Engineer: The target is the non-heme iron oxygenase ferredoxin subunit from a Euryarchaeota archaeon.

Target sequence: MVLVKACMTEDVPLNEMREFVLMDRVILIANVDGEFYAMDGTCSHQFANLSLGSRDGFIITCPLHGARFDIRTGKVVQGLGPGERVNDLRAYPVKVIDGCLNIEL

Starting nanobody sequence: QVQLQESGGGLVQPGGSLRLSCAASGLTSKYYYMSWYRQAPGKERELVATTMTVGNKTQYADSVKGRFTISRDNAKNTVSLQMNSLKPEDTAVYYCNLFAFGPRGADNYWGQGTQVTVSS

A model of the two together, with the target as the first chain:
């Protein structure tokens, strides 16, 4: 397990989300009411950028076909049906150290 | 500042081919996605193809698989879409999209679009 510095806390404003490349991985970081969460940033269905979708609390909705993921766990909350497989994503611990967001990869 | 310039659209008969090109100027990011989207009259904009520098992956919409090929020229920051076996339902405005990763997160950019018309 490796802590990787992603950005400063102010780089992800309150109730916003942003995508980063960390160690060749696309990572989504969301600020949910002042608490930070991180998950794989690419939708498992068709490589959509999840930061371009929508967020309602902990639920991230993919902008292409509406698959939904819980950013706390990476798990699919709502898939696309029997013919369209949507796999769970990985969630990552976030630590705030000296005003910086660090992601455990 | 990043700017995108599309070219290569036009009128073609069914079964024909076109090659679209998109050049990105002002791009300083090492990691980015470049994509083609299209929008037909009265329809929502839809993803056609994506190429990613992260993981060096490509993705195609089901409706174009086997007919369209996306390619990237890293030296020129240019992406192309080779469109073969064109059908009337491919008629749309095609948009270049750039999703570029920077130190403060990713930014999203769109081109102005280029018209592709497939009719007999």

Analyst: All structures and effects on binding here are computed predictions, not measurements.

Engineer: Numbering each chain sequentially, which way would G to I at binder position 105 move predicted binding?

Analyst: Sharply downward. G105 in CDR3 only grazes the target's E19 and F20, and with isoleucine no reliable bound arrangement emerges. The loop may need glycine's small size or backbone freedom.

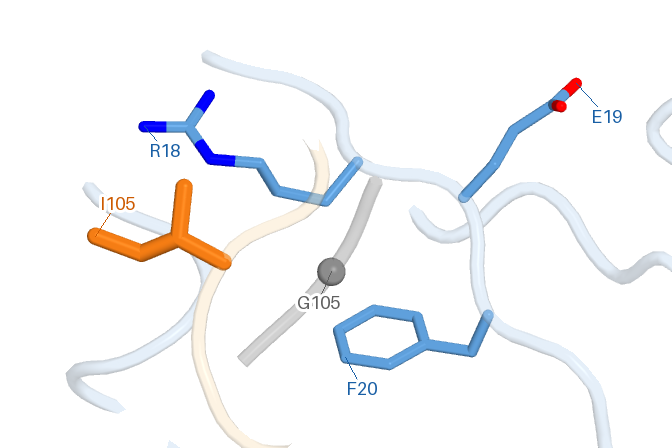
G to I at position 105, with the old residue gray, the new one orange, and target R18, E19 and F20 blue. Dashes in these pictures mark polar contacts in a single prediction; the text counts only contacts that most of the models share.

Engineer: Is the design with F to P at position 99 expected to bind worse?

Analyst: Yes, far worse. F99 in CDR3 rests against the target's E19, N49 and L52, while the proline design cannot be placed with confidence. Losing the ring's broad surface is a likely cause.

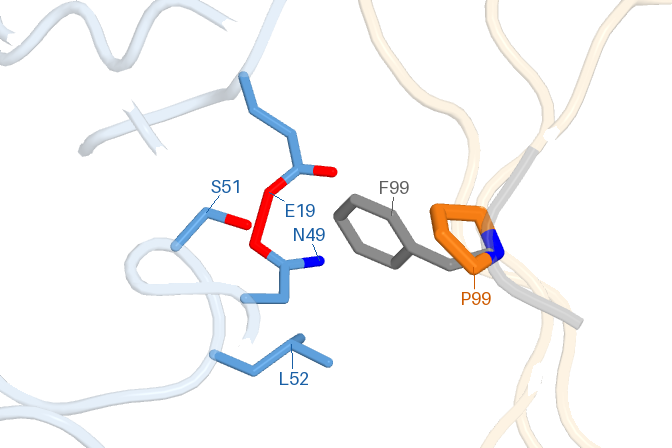
F to P at position 99, beside target E19, N49 and L52.

Engineer: Does Q to Y at position 59 give better predicted affinity than the running best has?

Analyst: Yes, better, and it becomes the running best. This CDR2 residue still packs against the target's Q46 and F47, and adds a hydrogen bond to Q46 that may help. Elsewhere, binder D62 no longer sits near the like-charged target E84, while binder R104 loses a backbone hydrogen bond to target R18.

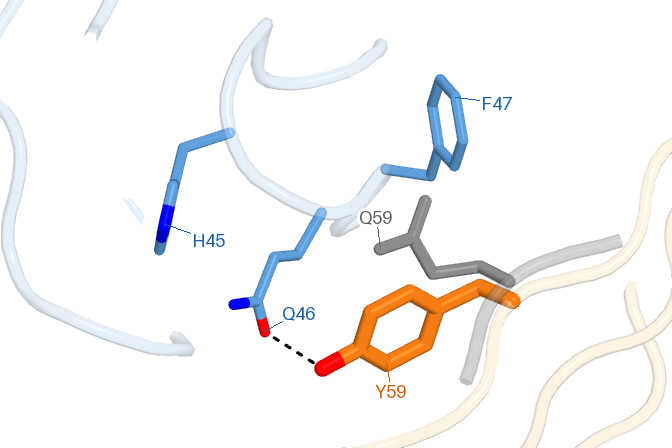
Q to Y at position 59, beside target H45, Q46 and F47.

Engineer: Rate K to R at position 57 with Y to F at position 59: helps, hurts, or neutral?

Analyst: The pair hurts predicted binding. Either residue at 57 only brushes the target's F47. Phenylalanine at 59 keeps the packing but lacks the hydroxyl that bonded to target Q46. That may be the cost, though neither substitution is isolated.

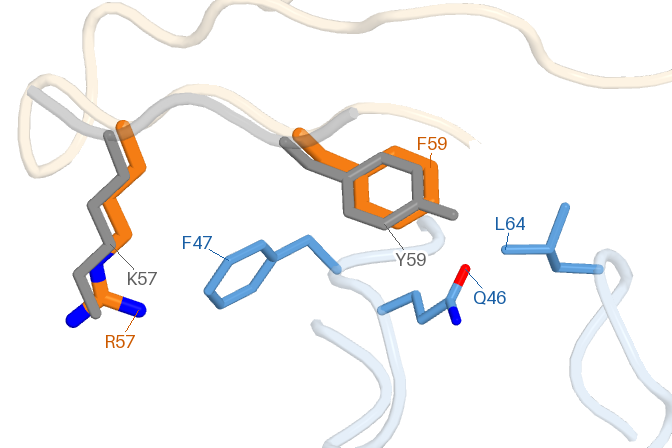
K to R at position 57 and Y to F at position 59, near target Q46, F47 and L64.

Engineer: Would you keep or drop Y to Q at position 33 with G to R at position 55?

Analyst: Keep both; predicted binding improves greatly, making this the running best. In CDR1, Y33 packed against target V26 and N49 and hydrogen-bonded to T42; glutamine instead bonds to N49 and the backbone of F47. In CDR2, G55 had no stable contact, whereas arginine makes a salt bridge with target D24 and bonds to its backbone, despite the positive R25 nearby. Binder Y31 loses its bond to D24. The new polar pairings plausibly outweigh the losses, but neither substitution can take sole credit.

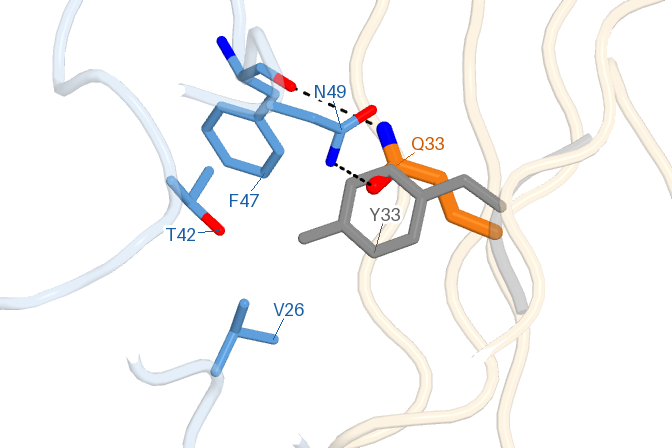
Y to Q at position 33, among target V26, T42, F47 and N49.

Engineer: With G to D at position 105, is the binder predicted to bind less or more avidly than the running best?

Analyst: Far less avidly. Glycine lies lightly against the target's R18, E19 and F20, and aspartate leaves no dependable complex. Since isoleucine also fails, space or backbone shape seems a likelier cause than charge alone.

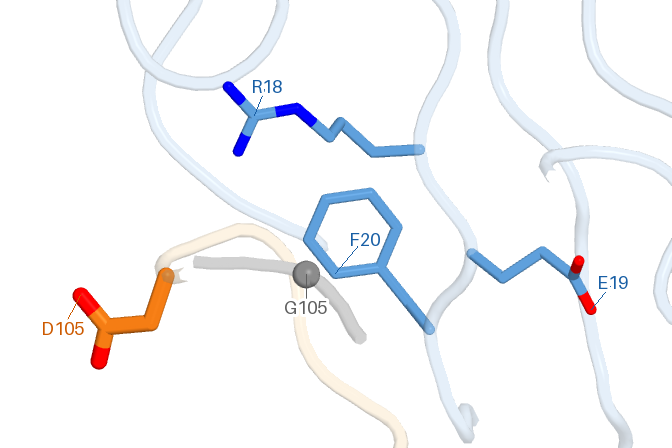
G to D at position 105, overlaid on the earlier pose beside target R18, E19 and F20.

Engineer: In what direction, if any, would T to L at position 50 move binding?

Analyst: Downward, in the prediction. Both residues contact the target's F47 from CDR2, but with leucine, binder M52 loses its packing there and Q33 its bond to that backbone. The larger side chain may crowd its neighbors.

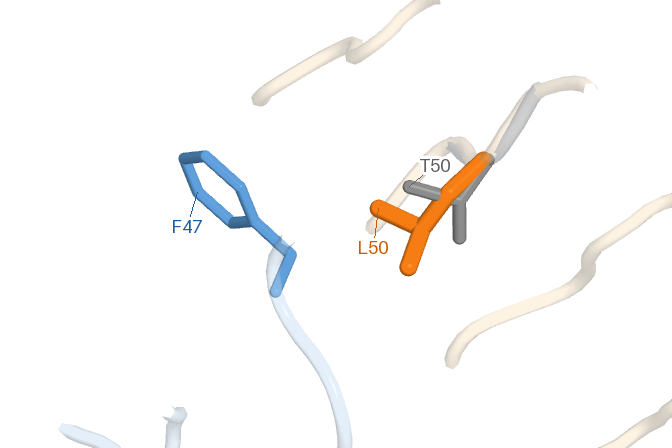
T to L at position 50, beside target F47.

Engineer: Is F to N at position 99 going to make modelled binding worse?

Analyst: Yes, much worse. Asparagine hydrogen-bonds to target E19 and still touches N49, but gives up packing on E19 and L52. Binder Q33 loses its bond to N49, and T50 and K57 come away from target F47. A polar contact apparently cannot replace the ring.

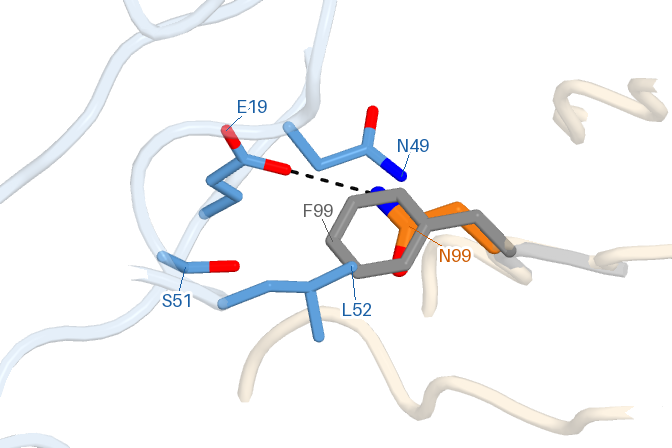
F to N at position 99, beside target E19, N49 and L52.

Engineer: Does Y to L at position 31 give better affinity than the running best has?

Analyst: No, poorer predicted affinity. This CDR1 position still packs on target V21, but contacts shift elsewhere. Gains include a salt bridge from binder D107 to target R18, while binder Q33, V54 and F99 lose contacts with target F47, V26 and E19 respectively. Tyrosine may seat the binder more favorably.

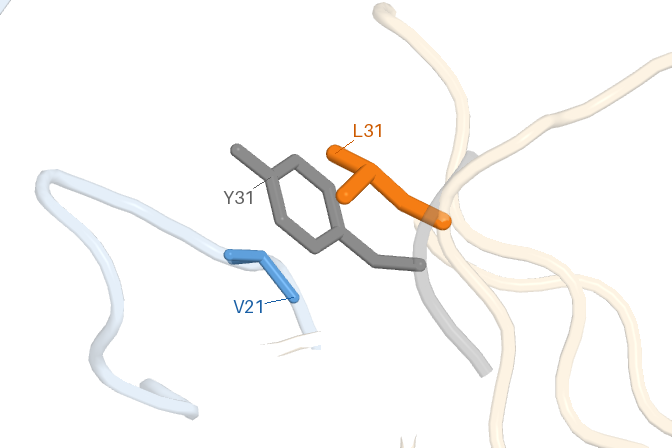
Y to L at position 31, beside target V21.

Engineer: How do you rate F to Y at position 99 with F to V at position 101?

Analyst: They hurt predicted binding badly. The CDR3 rings normally meet target E19, with F99 also covering N49 and L52, and F101 covering F20, V21 and V26. The new design has no trustworthy placement, so the added hydroxyl, the lost ring or both could be responsible.

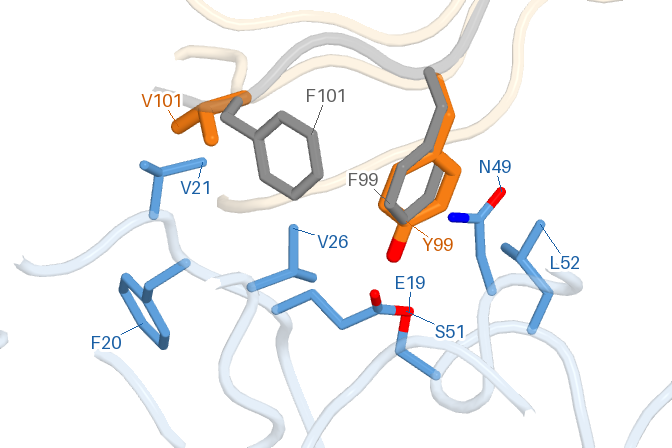
F to Y at position 99 and F to V at position 101, overlaid on the earlier pose near target E19, F20, V21, V26, N49 and L52.

Engineer: Keep or drop Q to M at position 33 with V to N at position 54?

Analyst: Drop them; predicted binding suffers severely, and the complex becomes uncertain. Methionine cannot reproduce glutamine's hydrogen bonds to target F47 and N49, and asparagine puts a polar group where CDR2's V54 met the hydrophobic target V21 and V26. Either could matter.

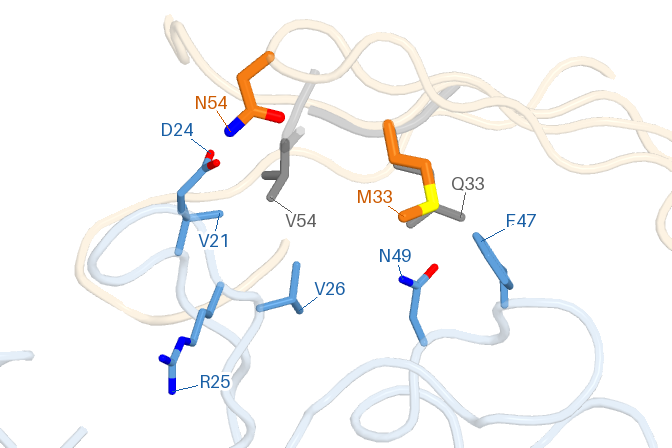
Q to M at position 33 and V to N at position 54, overlaid on the earlier pose near target V21, V26, F47 and N49.

Engineer: Would Q to L at position 33 alone make it bind less or more avidly?

Analyst: Much less avidly, as computed, with no convincing bound arrangement. Leucine's side chain cannot hydrogen-bond to target N49 or the F47 backbone. Both glutamine and the original tyrosine make polar contacts, which suggests this position needs them.

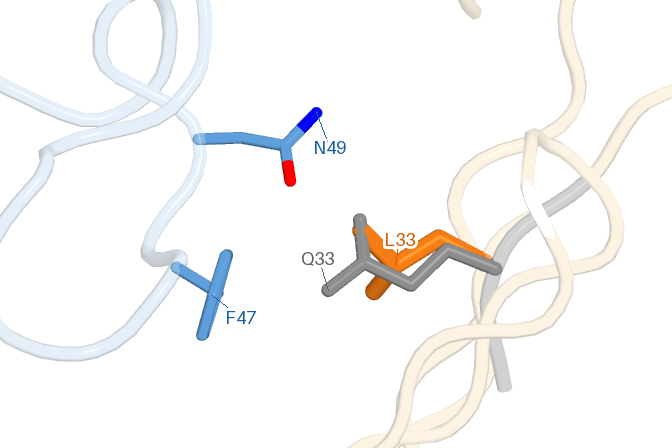
Q to L at position 33, beside target F47 and N49.

Engineer: Which way would Y to H at position 31 with F to A at position 99 move predicted binding?

Analyst: Steeply downward. Histidine maintains contact with target V21, but alanine leaves E19 and L52 and scarcely reaches N49. Binder Q33 also loses its hydrogen bonds, and T50 its packing. This fits the other results at 99, although histidine may contribute.

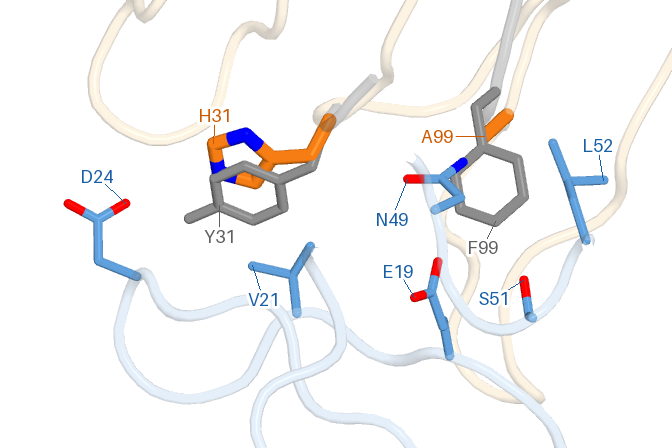
Y to H at position 31 and F to A at position 99, near target E19, V21, N49 and L52.

Engineer: Is the design with R to E at position 55 and F to L at position 101 predicted to bind worse?

Analyst: Yes, far worse, and its placement is unresolved. Glutamate could repel target D24, which arginine paired with, and leucine offers less surface to target E19, F20, V21 and V26. Their effects cannot be separated.

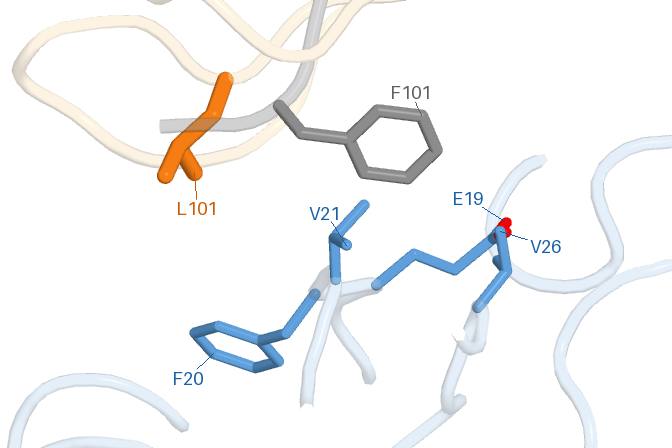
F to L at position 101, overlaid on the earlier pose beside target E19, F20, V21 and V26.

Engineer: Does K to F at position 57 with A to K at position 106 improve affinity?

Analyst: No, expected affinity is much poorer. Position 57 still packs on target F47. In CDR3, A106 lay against target E19 with a backbone-to-backbone hydrogen bond, whereas lysine merely skims M17, R18 and S51. Binder T50 and M52 also lose target F47, and F101 loses target F20. Added bulk at either position may unseat the binder.

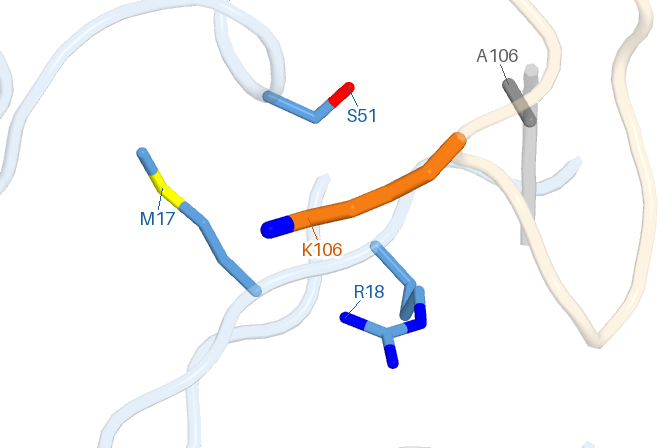
A to K at position 106, with the old binder overlaid on the new pose near target M17, R18 and S51.

Engineer: Rate F to L at position 99: helps, hurts, or neutral?

Analyst: It hurts greatly in the prediction. Leucine retains target N49 but not E19 or L52, and binder Q33 and T50 lose their contacts with target F47. Hydrophobicity alone seems insufficient without phenylalanine's reach and flat shape.

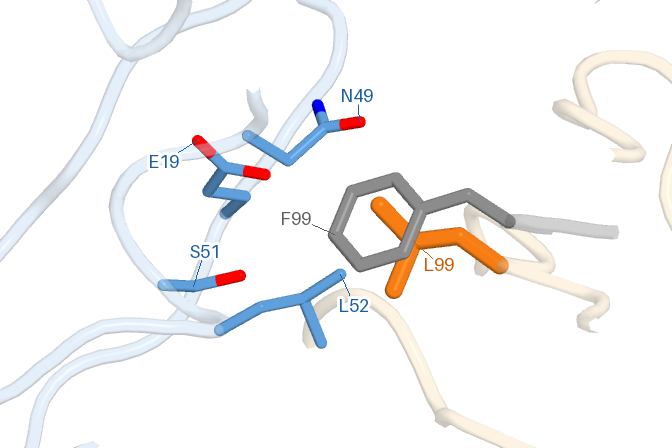
F to L at position 99, beside target E19, N49 and L52.

Engineer: Would you keep G to L at position 102 or drop it?

Analyst: Drop it; modelled binding suffers heavily. G102 in CDR3 just brushes target F20, and leucine makes no lasting contact. So small a change in contacts does not explain the result.

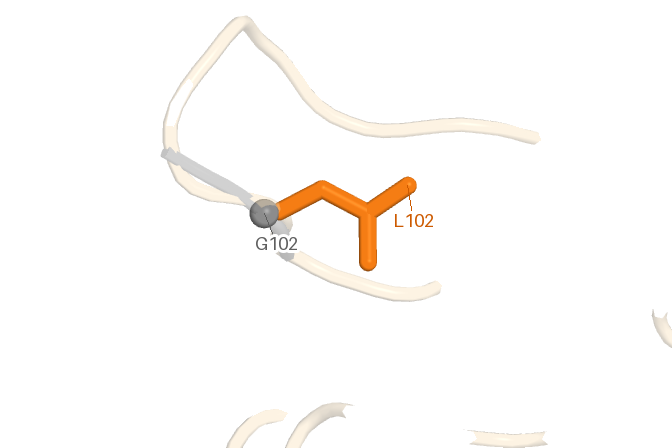
G to L at position 102, with no target residue close enough to be drawn.

Engineer: With Y to K at position 59, does it bind less or more avidly than the running best?

Analyst: Far less avidly, by prediction. In the running best, Y59 packs against target Q46 and F47, now without its earlier hydrogen bond. Lysine yields no reliable complex, perhaps because a flexible, charged chain replaces that packing surface poorly.

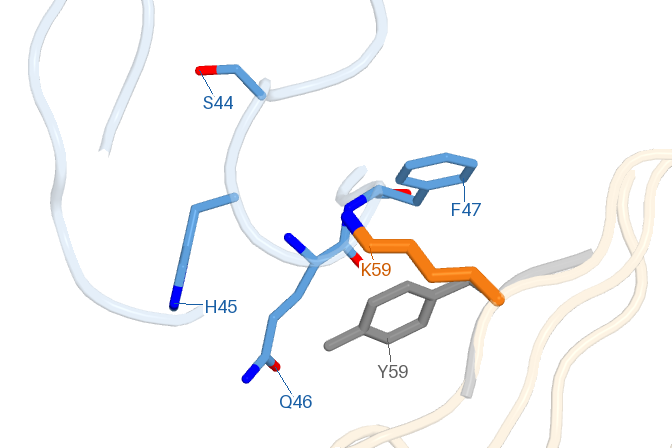
Y to K at position 59, overlaid on the earlier pose beside target H45, Q46 and F47.

Engineer: In what direction, if any, would F to W at position 101 move predicted binding?

Analyst: Upward, and it becomes the running best. Tryptophan preserves the packing on target E19, F20, V21 and V26 and adds a hydrogen bond to E19. Binder V54 gains contact with target R25, while A106 loses its bond and packing with E19. A larger ring carrying a hydrogen-bond donor seems worth that trade.

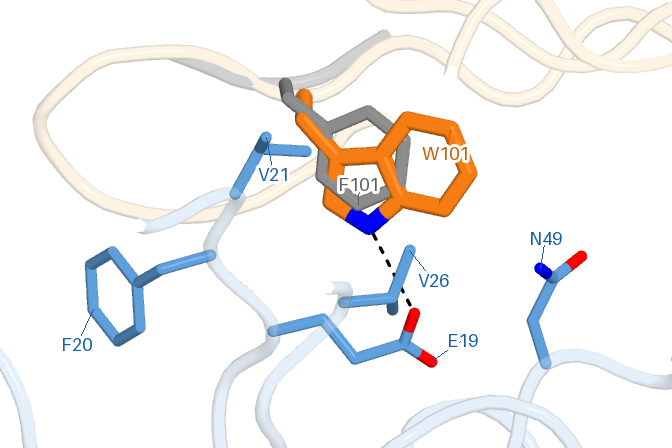
F to W at position 101, among target E19, F20, V21 and V26.

Engineer: Which design is best overall?

Analyst: The one combining Y to Q at position 33, G to R at position 55, Q to Y at position 59 and F to W at position 101. It is predicted to bind far better than the start, with a confidently modelled interface.

Final sequence: QVQLQESGGGLVQPGGSLRLSCAASGLTSKYYQMSWYRQAPGKERELVATTMTVRNKTYYADSVKGRFTISRDNAKNTVSLQMNSLKPEDTAVYYCNLFAWGPRGADNYWGQGTQVTVSS

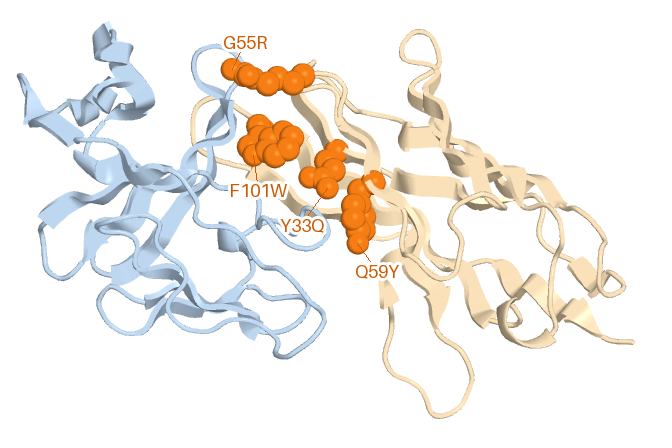
The whole final complex, with the target pale blue, the binder pale orange and the changed side chains as orange spheres.

Engineer: What does this target want from a binder?

Analyst: The predictions favor aromatic side chains in CDR3: phenylalanine at 99 against target E19, N49 and L52, and tryptophan at 101 across E19, F20, V21 and V26. Around target F47, they favor hydrogen-bonding glutamine at 33 and tyrosine at 59, with binder T50, M52 and K57 packing alongside. Binder Y31 and V54 cover target V21. Arginine at 55, favored together with Q33, bonds to the backbone of target D24, although its salt bridge is absent from the final model.

They argue against smaller or nonaromatic residues at 99, replacing the glycines at 102 and 105, leucine at 31, 33 or 50, and lysine at 59. Shrinking 101, making 54 polar, making 55 acidic and placing lysine at 106 also look unfavorable, though that evidence comes only from paired substitutions.